A phenylalanine, the only aromatic residue at the site, lay on a helix of the target, a ketosteroid isomerase-related protein from Pseudomonadota. The site also included the N-terminal helix and a loop bearing an aspartate. The binder was a nanobody. All structures and binding outcomes here were computed, not measured.

Target sequence: MSETHKTILQKANAAITQGDCEGFLAFCTDDTQWNFVGDRTLSGKQAVREWMATAYKEPPRFEVHRLIADGDFLSAVGEITLKDEAGKTARHAYCDVWRFRDGKLAELQAFVVEARLEGDAPARQG

Starting nanobody: DVQLVESGGGLVQPGGSLRLSCAASESISSDDIIAWYRQGPGEQRELVAVILDGPTGAYADSVKGRFTISRDNAKNMVYLLMSNLRPEDTAVYYCNRVGGEPWGQGTQVTVSS

Folding the sequences together gives this model.
């Protein structure tokens, strides 16, 4: 259901903004499966925890522009700014398609595209 | 760990009303989302309503406008007021924290003429 799942994701996201990755994982099923389309698949809560420890060393800055819910699915569309392992910061447009089970985040299909903002500094490196 | 016990189920005619109760063994954290779920015969368990530490609940489309979830922190109670019940609302109803275990025994609601 749309309103119930939106409420749950918003609460889970609040944990991430506070740097509480375990708080987010509490809303995930033990067998949660995250597919970063074109990159990798993470199977199970432990794999996600290990990935978050690297990817979210600092709490990500993100903004949710839209939540679109239908049945067991919820799409979150927005922007996120991430640092890679080399410390490079880049803005990304994202669309996360979540599938819920028993009110928990069971599956993710994530589409993440690096975006260059108008007016960004032209400090490109090869 | 907070234990949640459901009660208040029964047999009602279509169009009738019931109030389900969910008794918590101790105070429920303001960070917890409390939910009512239901499971019909041969069906998967579905989420029907949620409430945080505020007065406003959120509902599945199938029950919106007919069901109201509420929370009484002084009594450690969560309620589900079900109105205009239909045969398809027949199910075992469960109360739990989202992400919580174990599940209670549930309370049976049967809507039949």

Numbering ran sequentially along each chain, not by an antibody scheme. At the outset, the binder's Ile33 (CDR1) and Val98 (CDR3) rested on target Ile8 and Phe27, while its CDR2 lay along target Glu3, Thr4 and Thr7. Its framework residues Tyr37 and Arg45 met target Asp102. Every mutation was in the binder, and each mutant was built on and compared with the baseline, the best design so far.

The Asp31Glu, Ala58Glu mutant looked like a better binder in the predictions and became the baseline. In CDR2, Ala58 had touched only target Glu3. Glu58 also reached target Met1 and hydrogen-bonded to Thr4 and the backbone of Ser2 and Thr4. A carboxylate suits the start of a helix, where backbone NH groups lack partners. Position 31 traded its salt bridge with target Lys11 for a backbone hydrogen bond, and the pose shifted, taking binder Tyr37 off target Asp102, so the credit could not go to Glu58 alone.

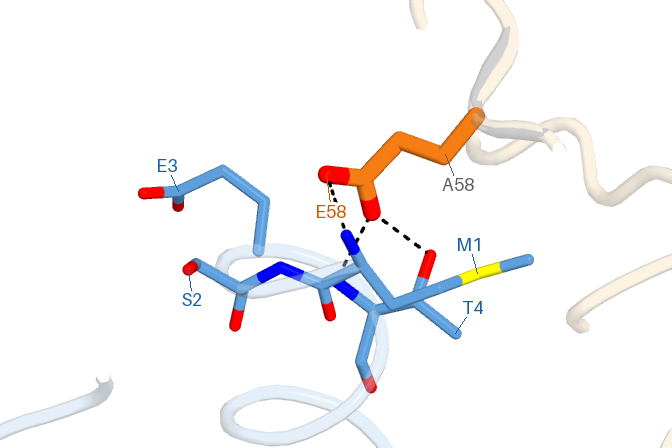
Ala58Glu beside target Met1, Ser2, Glu3 and Thr4, with the old binder laid onto the new pose, the old side chain gray, the new one orange and the target's residues blue. Here and below, any dashes link polar atoms that lie close in one sampled model; the text follows the consensus of the predictions, so the two can differ.

For Asp32Glu with Tyr59His, the takeaway was that predicted binding deteriorated. Glu32 only grazed target Lys11, and His59 in CDR2, like the tyrosine before it, merely brushed target Met1. Binder Leu52 lost target Glu3, but these small changes did little to explain the result.

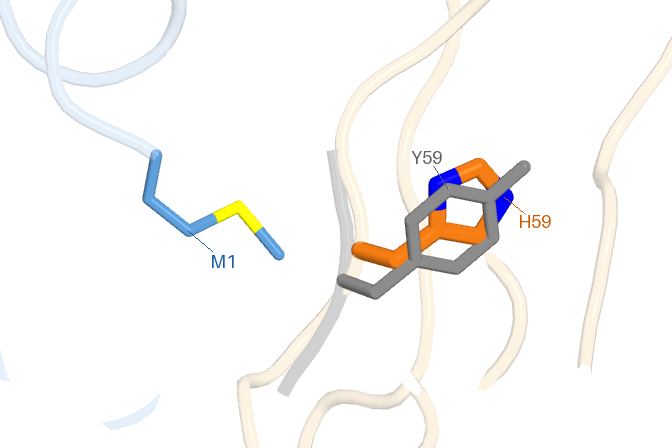
Tyr59His near target Met1.

One would have expected the Glu58Leu, Val98Leu mutant to bind far more weakly than the baseline. It gave no reliable model of the complex. Leucine could not supply the hydrogen bonds of Glu58, and its different branching may have fitted target Ile8 and Phe27 less well than Val98 had.

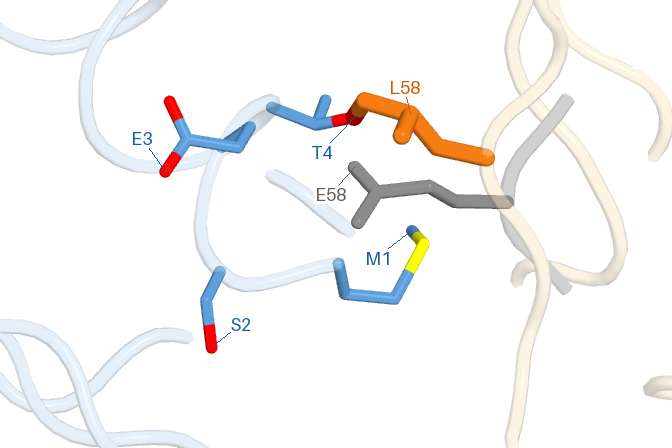
Glu58Leu with target Met1, Ser2, Glu3 and Thr4.

Ile33His and Val50Ile were made together, and the computed outcome was a steep decline. Again the binder could not be placed with confidence. Ile33 had lain against target Thr7, Ile8 and Lys11, and Val50 in CDR2 against target Met1 and Thr4. A polar ring at the first position or extra bulk at the second may have disturbed the fit along the helix.

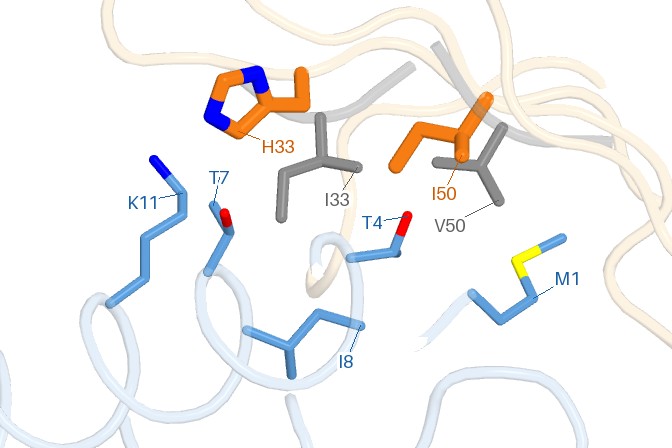
Ile33His and Val50Ile with target Met1, Thr4, Thr7, Ile8 and Lys11.

The Val98Ile, Glu101Asp mutant was predicted to gain affinity, and both mutations were carried forward. Isoleucine kept valine's branching and its contacts with target Ile8 and Phe27, and additionally reached target Gly103. Binder position 101, also in CDR3, had no lasting contact in either form. Fuller hydrophobic packing was therefore the likelier explanation, though it was not tested separately.

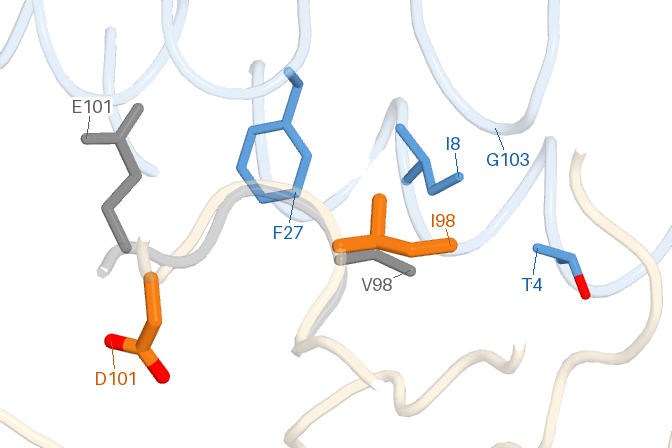
Val98Ile and Glu101Asp with target Thr4, Ile8, Phe27 and Gly103.

Ile33Gly with Gly99Asp was evaluated, and the computed call was unfavorable. In CDR3, Gly99 had hardly reached target Ala26 and Phe27, whereas Asp99 lay against Phe27 and formed a salt bridge with target Lys11. However, Gly33 gave up the isoleucine's contacts, binder Glu31 lost its bond to Lys11, and binder Ile98 left target Phe27 and Gly103. An exposed salt bridge apparently could not repay those losses.

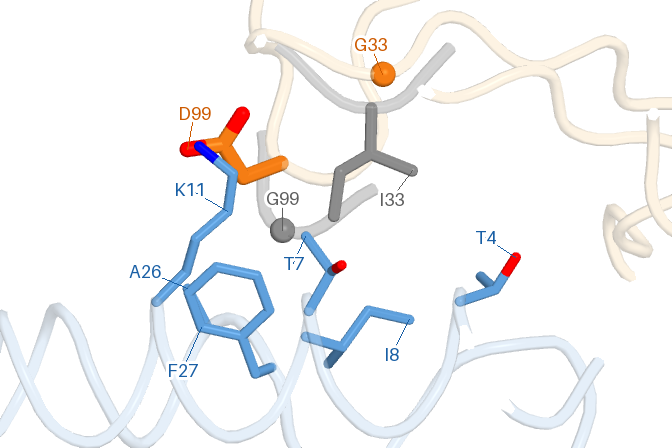
Ile33Gly and Gly99Asp with target Thr7, Ile8, Lys11, Ala26 and Phe27.

The Glu58Asp, Gly99Ser mutant looked like a worse binder in the models. In the baseline, Glu58 bonded to the backbone of target Ser2, Glu3 and Thr4. Asp58 kept the charge, the Met1 contact and a hydrogen bond to Thr4, but lost those backbone bonds, probably because it was too short. Ser99 gained contact with target Phe27, while binder Ile33 slipped off target Thr7.

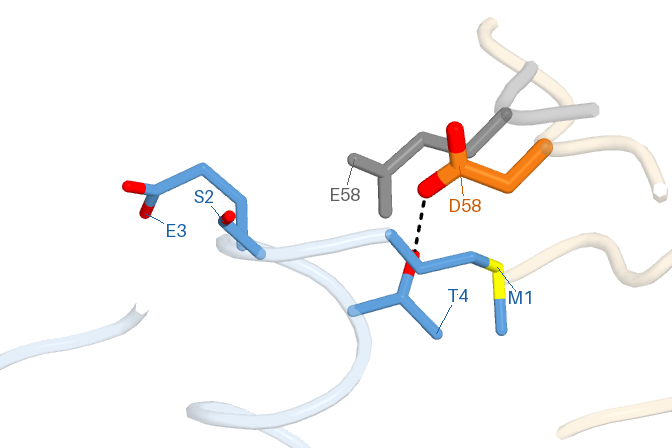
Glu58Asp with target Met1, Ser2, Glu3 and Thr4.

The takeaway for Ile34Met with Gly99Pro was that predicted binding improved, making this the new baseline. Pro99 settled against target Ala26 and Phe27, which glycine had only skimmed. Proline offers a compact nonpolar ring and may also have stiffened CDR3. Binder Tyr37 regained its hydrogen bond to the backbone of target Asp102, although binder Ile98 lost target Gly103. Position 34 in CDR1 stayed clear of the target, so any contribution from methionine would have been indirect.

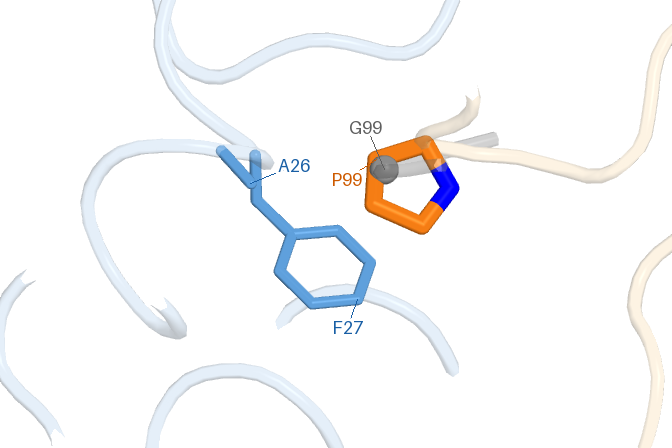
Gly99Pro against target Ala26 and Phe27.

With Leu52Phe and Pro99Arg, one would have expected much weaker binding. Leu52 had spanned target Glu3, Thr4 and Thr7, but the larger phenylalanine met only Lys11, farther along the helix. Arg99 kept target Phe27 and lost Ala26. Binder Glu31 recovered a salt bridge with Lys11, which seemingly did not compensate for the poorer packing.

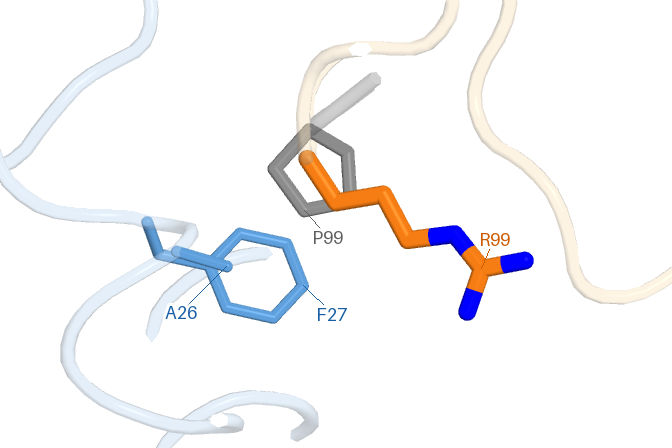
Pro99Arg with target Ala26 and Phe27.

Ile33Val and Pro99Ile were introduced, and the modelled outcome was a large decline. The shorter Val33 held target Lys11 but no longer reached Thr7 or Ile8. Ile99 touched the same residues as proline had, while binder Tyr37 came away from target Asp102. Keeping both positions hydrophobic was not enough, which suggested that length or backbone shape mattered too.

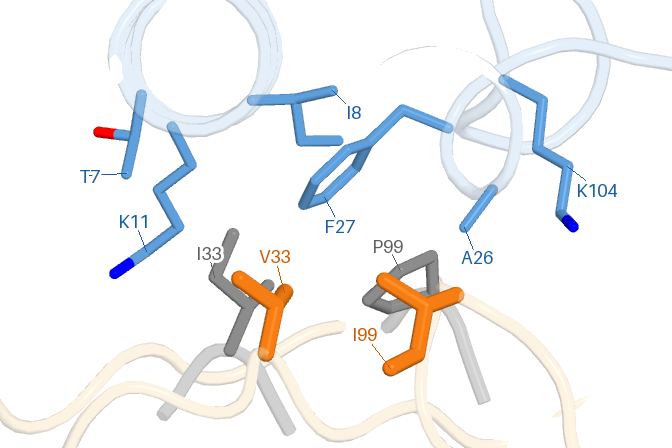
Ile33Val and Pro99Ile with target Thr7, Ile8, Lys11, Ala26 and Phe27.

The Ile33Ala, Tyr59His mutant was predicted to lose much of the baseline's affinity. Alanine kept none of the isoleucine's contacts, presumably being too small to reach the helix, and His59 remained at the fringe of target Met1. Binder Tyr37 and Leu52 also lost target Asp102 and Glu3, respectively.

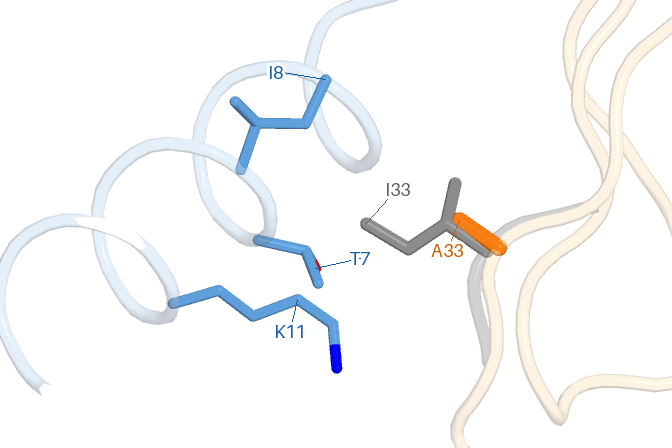
Ile33Ala with target Thr7, Ile8 and Lys11.

For Leu52Phe with Tyr59Glu, the computed call was strongly unfavorable. Phe52 touched target Thr7 and Lys11 but again abandoned Glu3 and Thr4, suggesting that the ring could not sit where leucine had. Glu59 stayed marginal to target Met1, though its new charge could also have mattered.

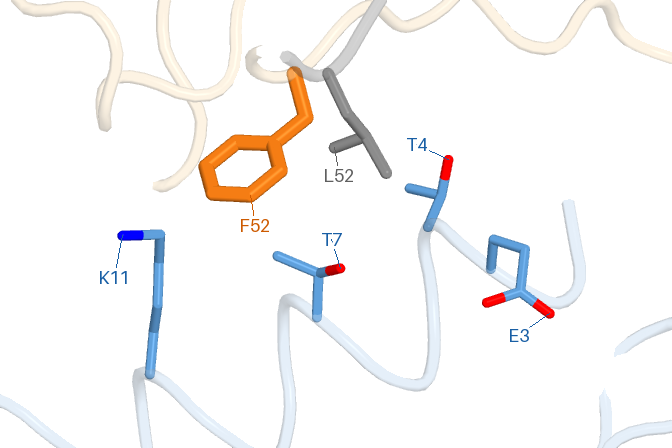
Leu52Phe with target Glu3, Thr4, Thr7 and Lys11.

The Glu58Arg, Pro99Ala mutant looked like a far worse binder in the predictions. Arg58 retained target Met1 but none of the hydrogen bonds, consistent with a positive donor being ill-suited to the start of a helix. Ala99 still met target Ala26 and Phe27, but binder Tyr37 left target Asp102 and binder Leu47 left Met1.

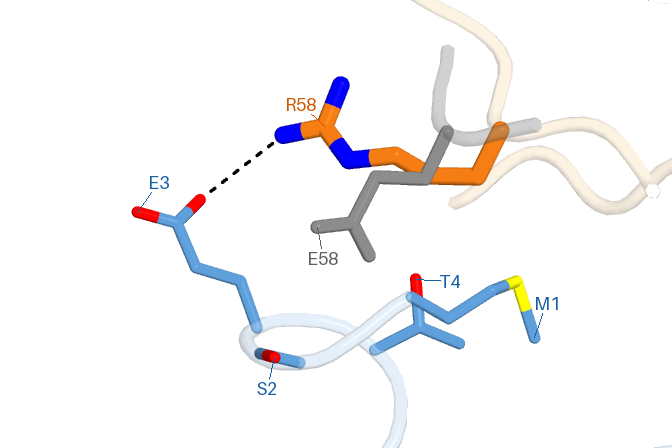
Glu58Arg with target Met1, Ser2, Glu3 and Thr4.

For Ile33Thr with Tyr59Arg, the takeaway was a sharp deterioration in predicted binding. No dependable binding geometry emerged. Threonine is branched like isoleucine but shorter and polar, so it plausibly covered target Thr7 and Ile8 poorly. The part played by Arg59 could not be separated out.

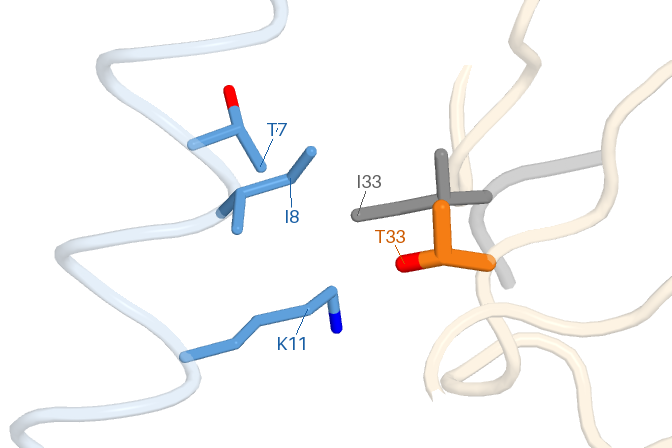
Ile33Thr with target Thr7, Ile8 and Lys11.

One would have expected the Leu52Ile, Glu58Phe mutant to bind far less tightly. Ile52 kept target Thr4 and Thr7 but lost Glu3. Phe58 rested on Glu3 alone, its ring unable to replace glutamate's hydrogen bonds. The disturbance seemed to spread, as binder Ile33 lost target Thr7 and binder Ile98 exchanged target Phe27 for Gly103.

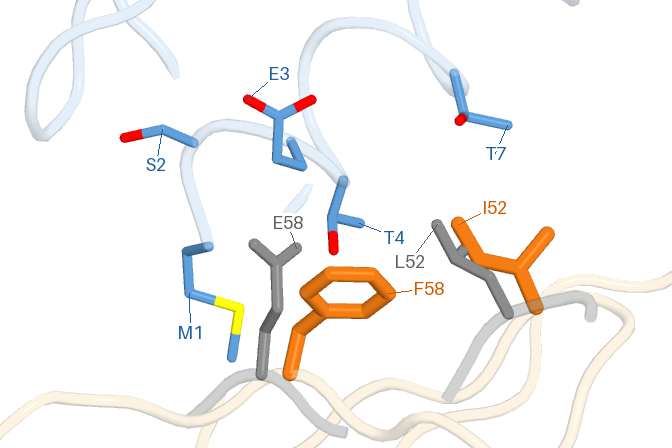
Leu52Ile and Glu58Phe with target Met1, Ser2, Glu3, Thr4 and Thr7.

Ile33Arg was combined with Glu58Lys, and the predicted result was a severe decline. The models offered no trustworthy placement. Arginine would have put a positive charge near target Lys11 and the nonpolar Ile8, while lysine removed the acceptor that had capped the target's helix.

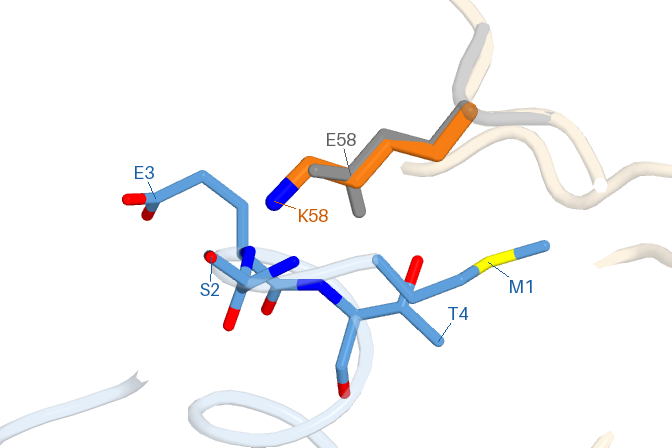
Glu58Lys with target Met1, Ser2, Glu3 and Thr4, the mutant laid onto the earlier design's pose.

The Leu52Val, Tyr59Arg mutant was expected to lose a great deal of affinity. Val52, like isoleucine there, held target Thr4 and Thr7 but missed Glu3, so branching close to the backbone may have limited its reach. Arg59 drifted off target Met1, and binder Ile98 lost target Ile8.

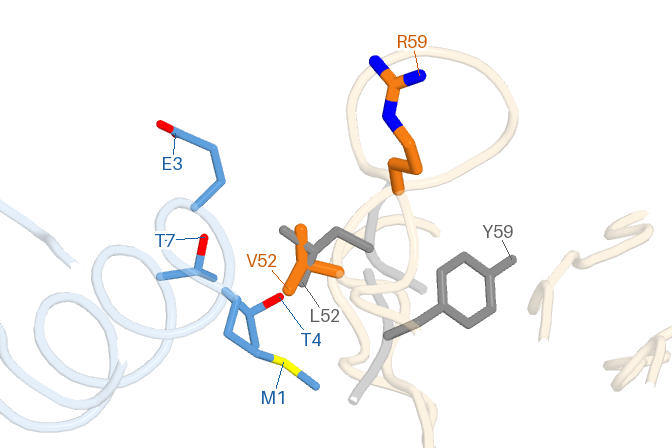
Leu52Val and Tyr59Arg with target Met1, Glu3, Thr4 and Thr7.

Glu31Asp with Pro99Phe was evaluated, and the modelled call was heavily unfavorable. Asp31 preserved the backbone hydrogen bond to target Lys11. Phe99 touched target Phe27 but not Ala26, and binder Tyr37 again separated from target Asp102. That separation from Asp102, or the loss of its hydrogen bond, accompanied every replacement of Pro99, hinting that proline helped to seat the neighboring framework.

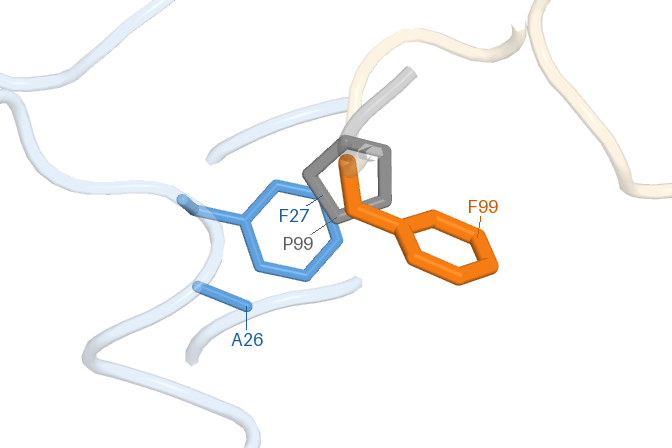
Pro99Phe with target Ala26 and Phe27.

The best design overall carried Asp31Glu, Ile34Met, Ala58Glu, Val98Ile, Gly99Pro and Glu101Asp. It was predicted to bind far better than the starting nanobody, with a confidently modelled interface.

Final nanobody: DVQLVESGGGLVQPGGSLRLSCAASESISSEDIMAWYRQGPGEQRELVAVILDGPTGEYADSVKGRFTISRDNAKNMVYLLMSNLRPEDTAVYYCNRIPGDPWGQGTQVTVSS

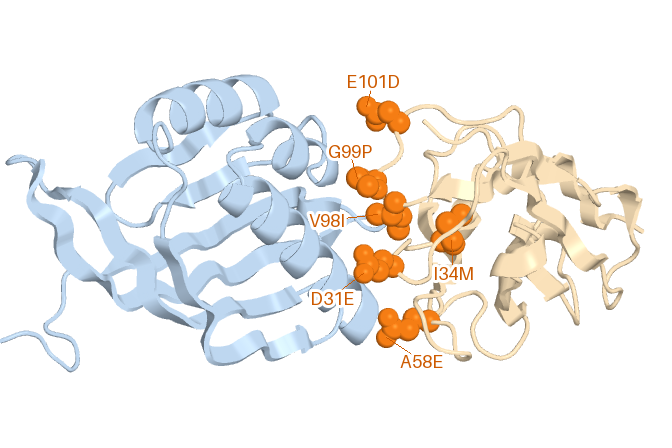
The final complex, with the target pale blue, the binder pale orange and the side chains that differ from the start as orange spheres.

Because mutations always came in pairs, the preferences at single positions remained inferences. The predictions favored a glutamate at binder position 58, long enough to cap the target's helix at Ser2, Glu3 and Thr4. Along that helix they favored aliphatic side chains of the right shape: binder Val50 on target Met1 and Thr4, Leu52 on Glu3, Thr4 and Thr7, and Ile33 on Thr7, Ile8 and Lys11. Around target Phe27 they favored binder Ile98, which also met Ile8, and the compact Pro99, which also met Ala26. Binder Tyr37 and Leu47 held target Asp102, and binder Glu31 made a backbone hydrogen bond to target Lys11.

The predictions argued against shortening, neutralizing or reversing the charge of Glu58, against small or polar residues at 33, against aromatic or beta-branched ones at 52, and against replacing Pro99. No mutant that replaced binder Tyr59 improved, despite its faint contact, and a salt bridge to target Lys11 never appeared to make up for lost packing.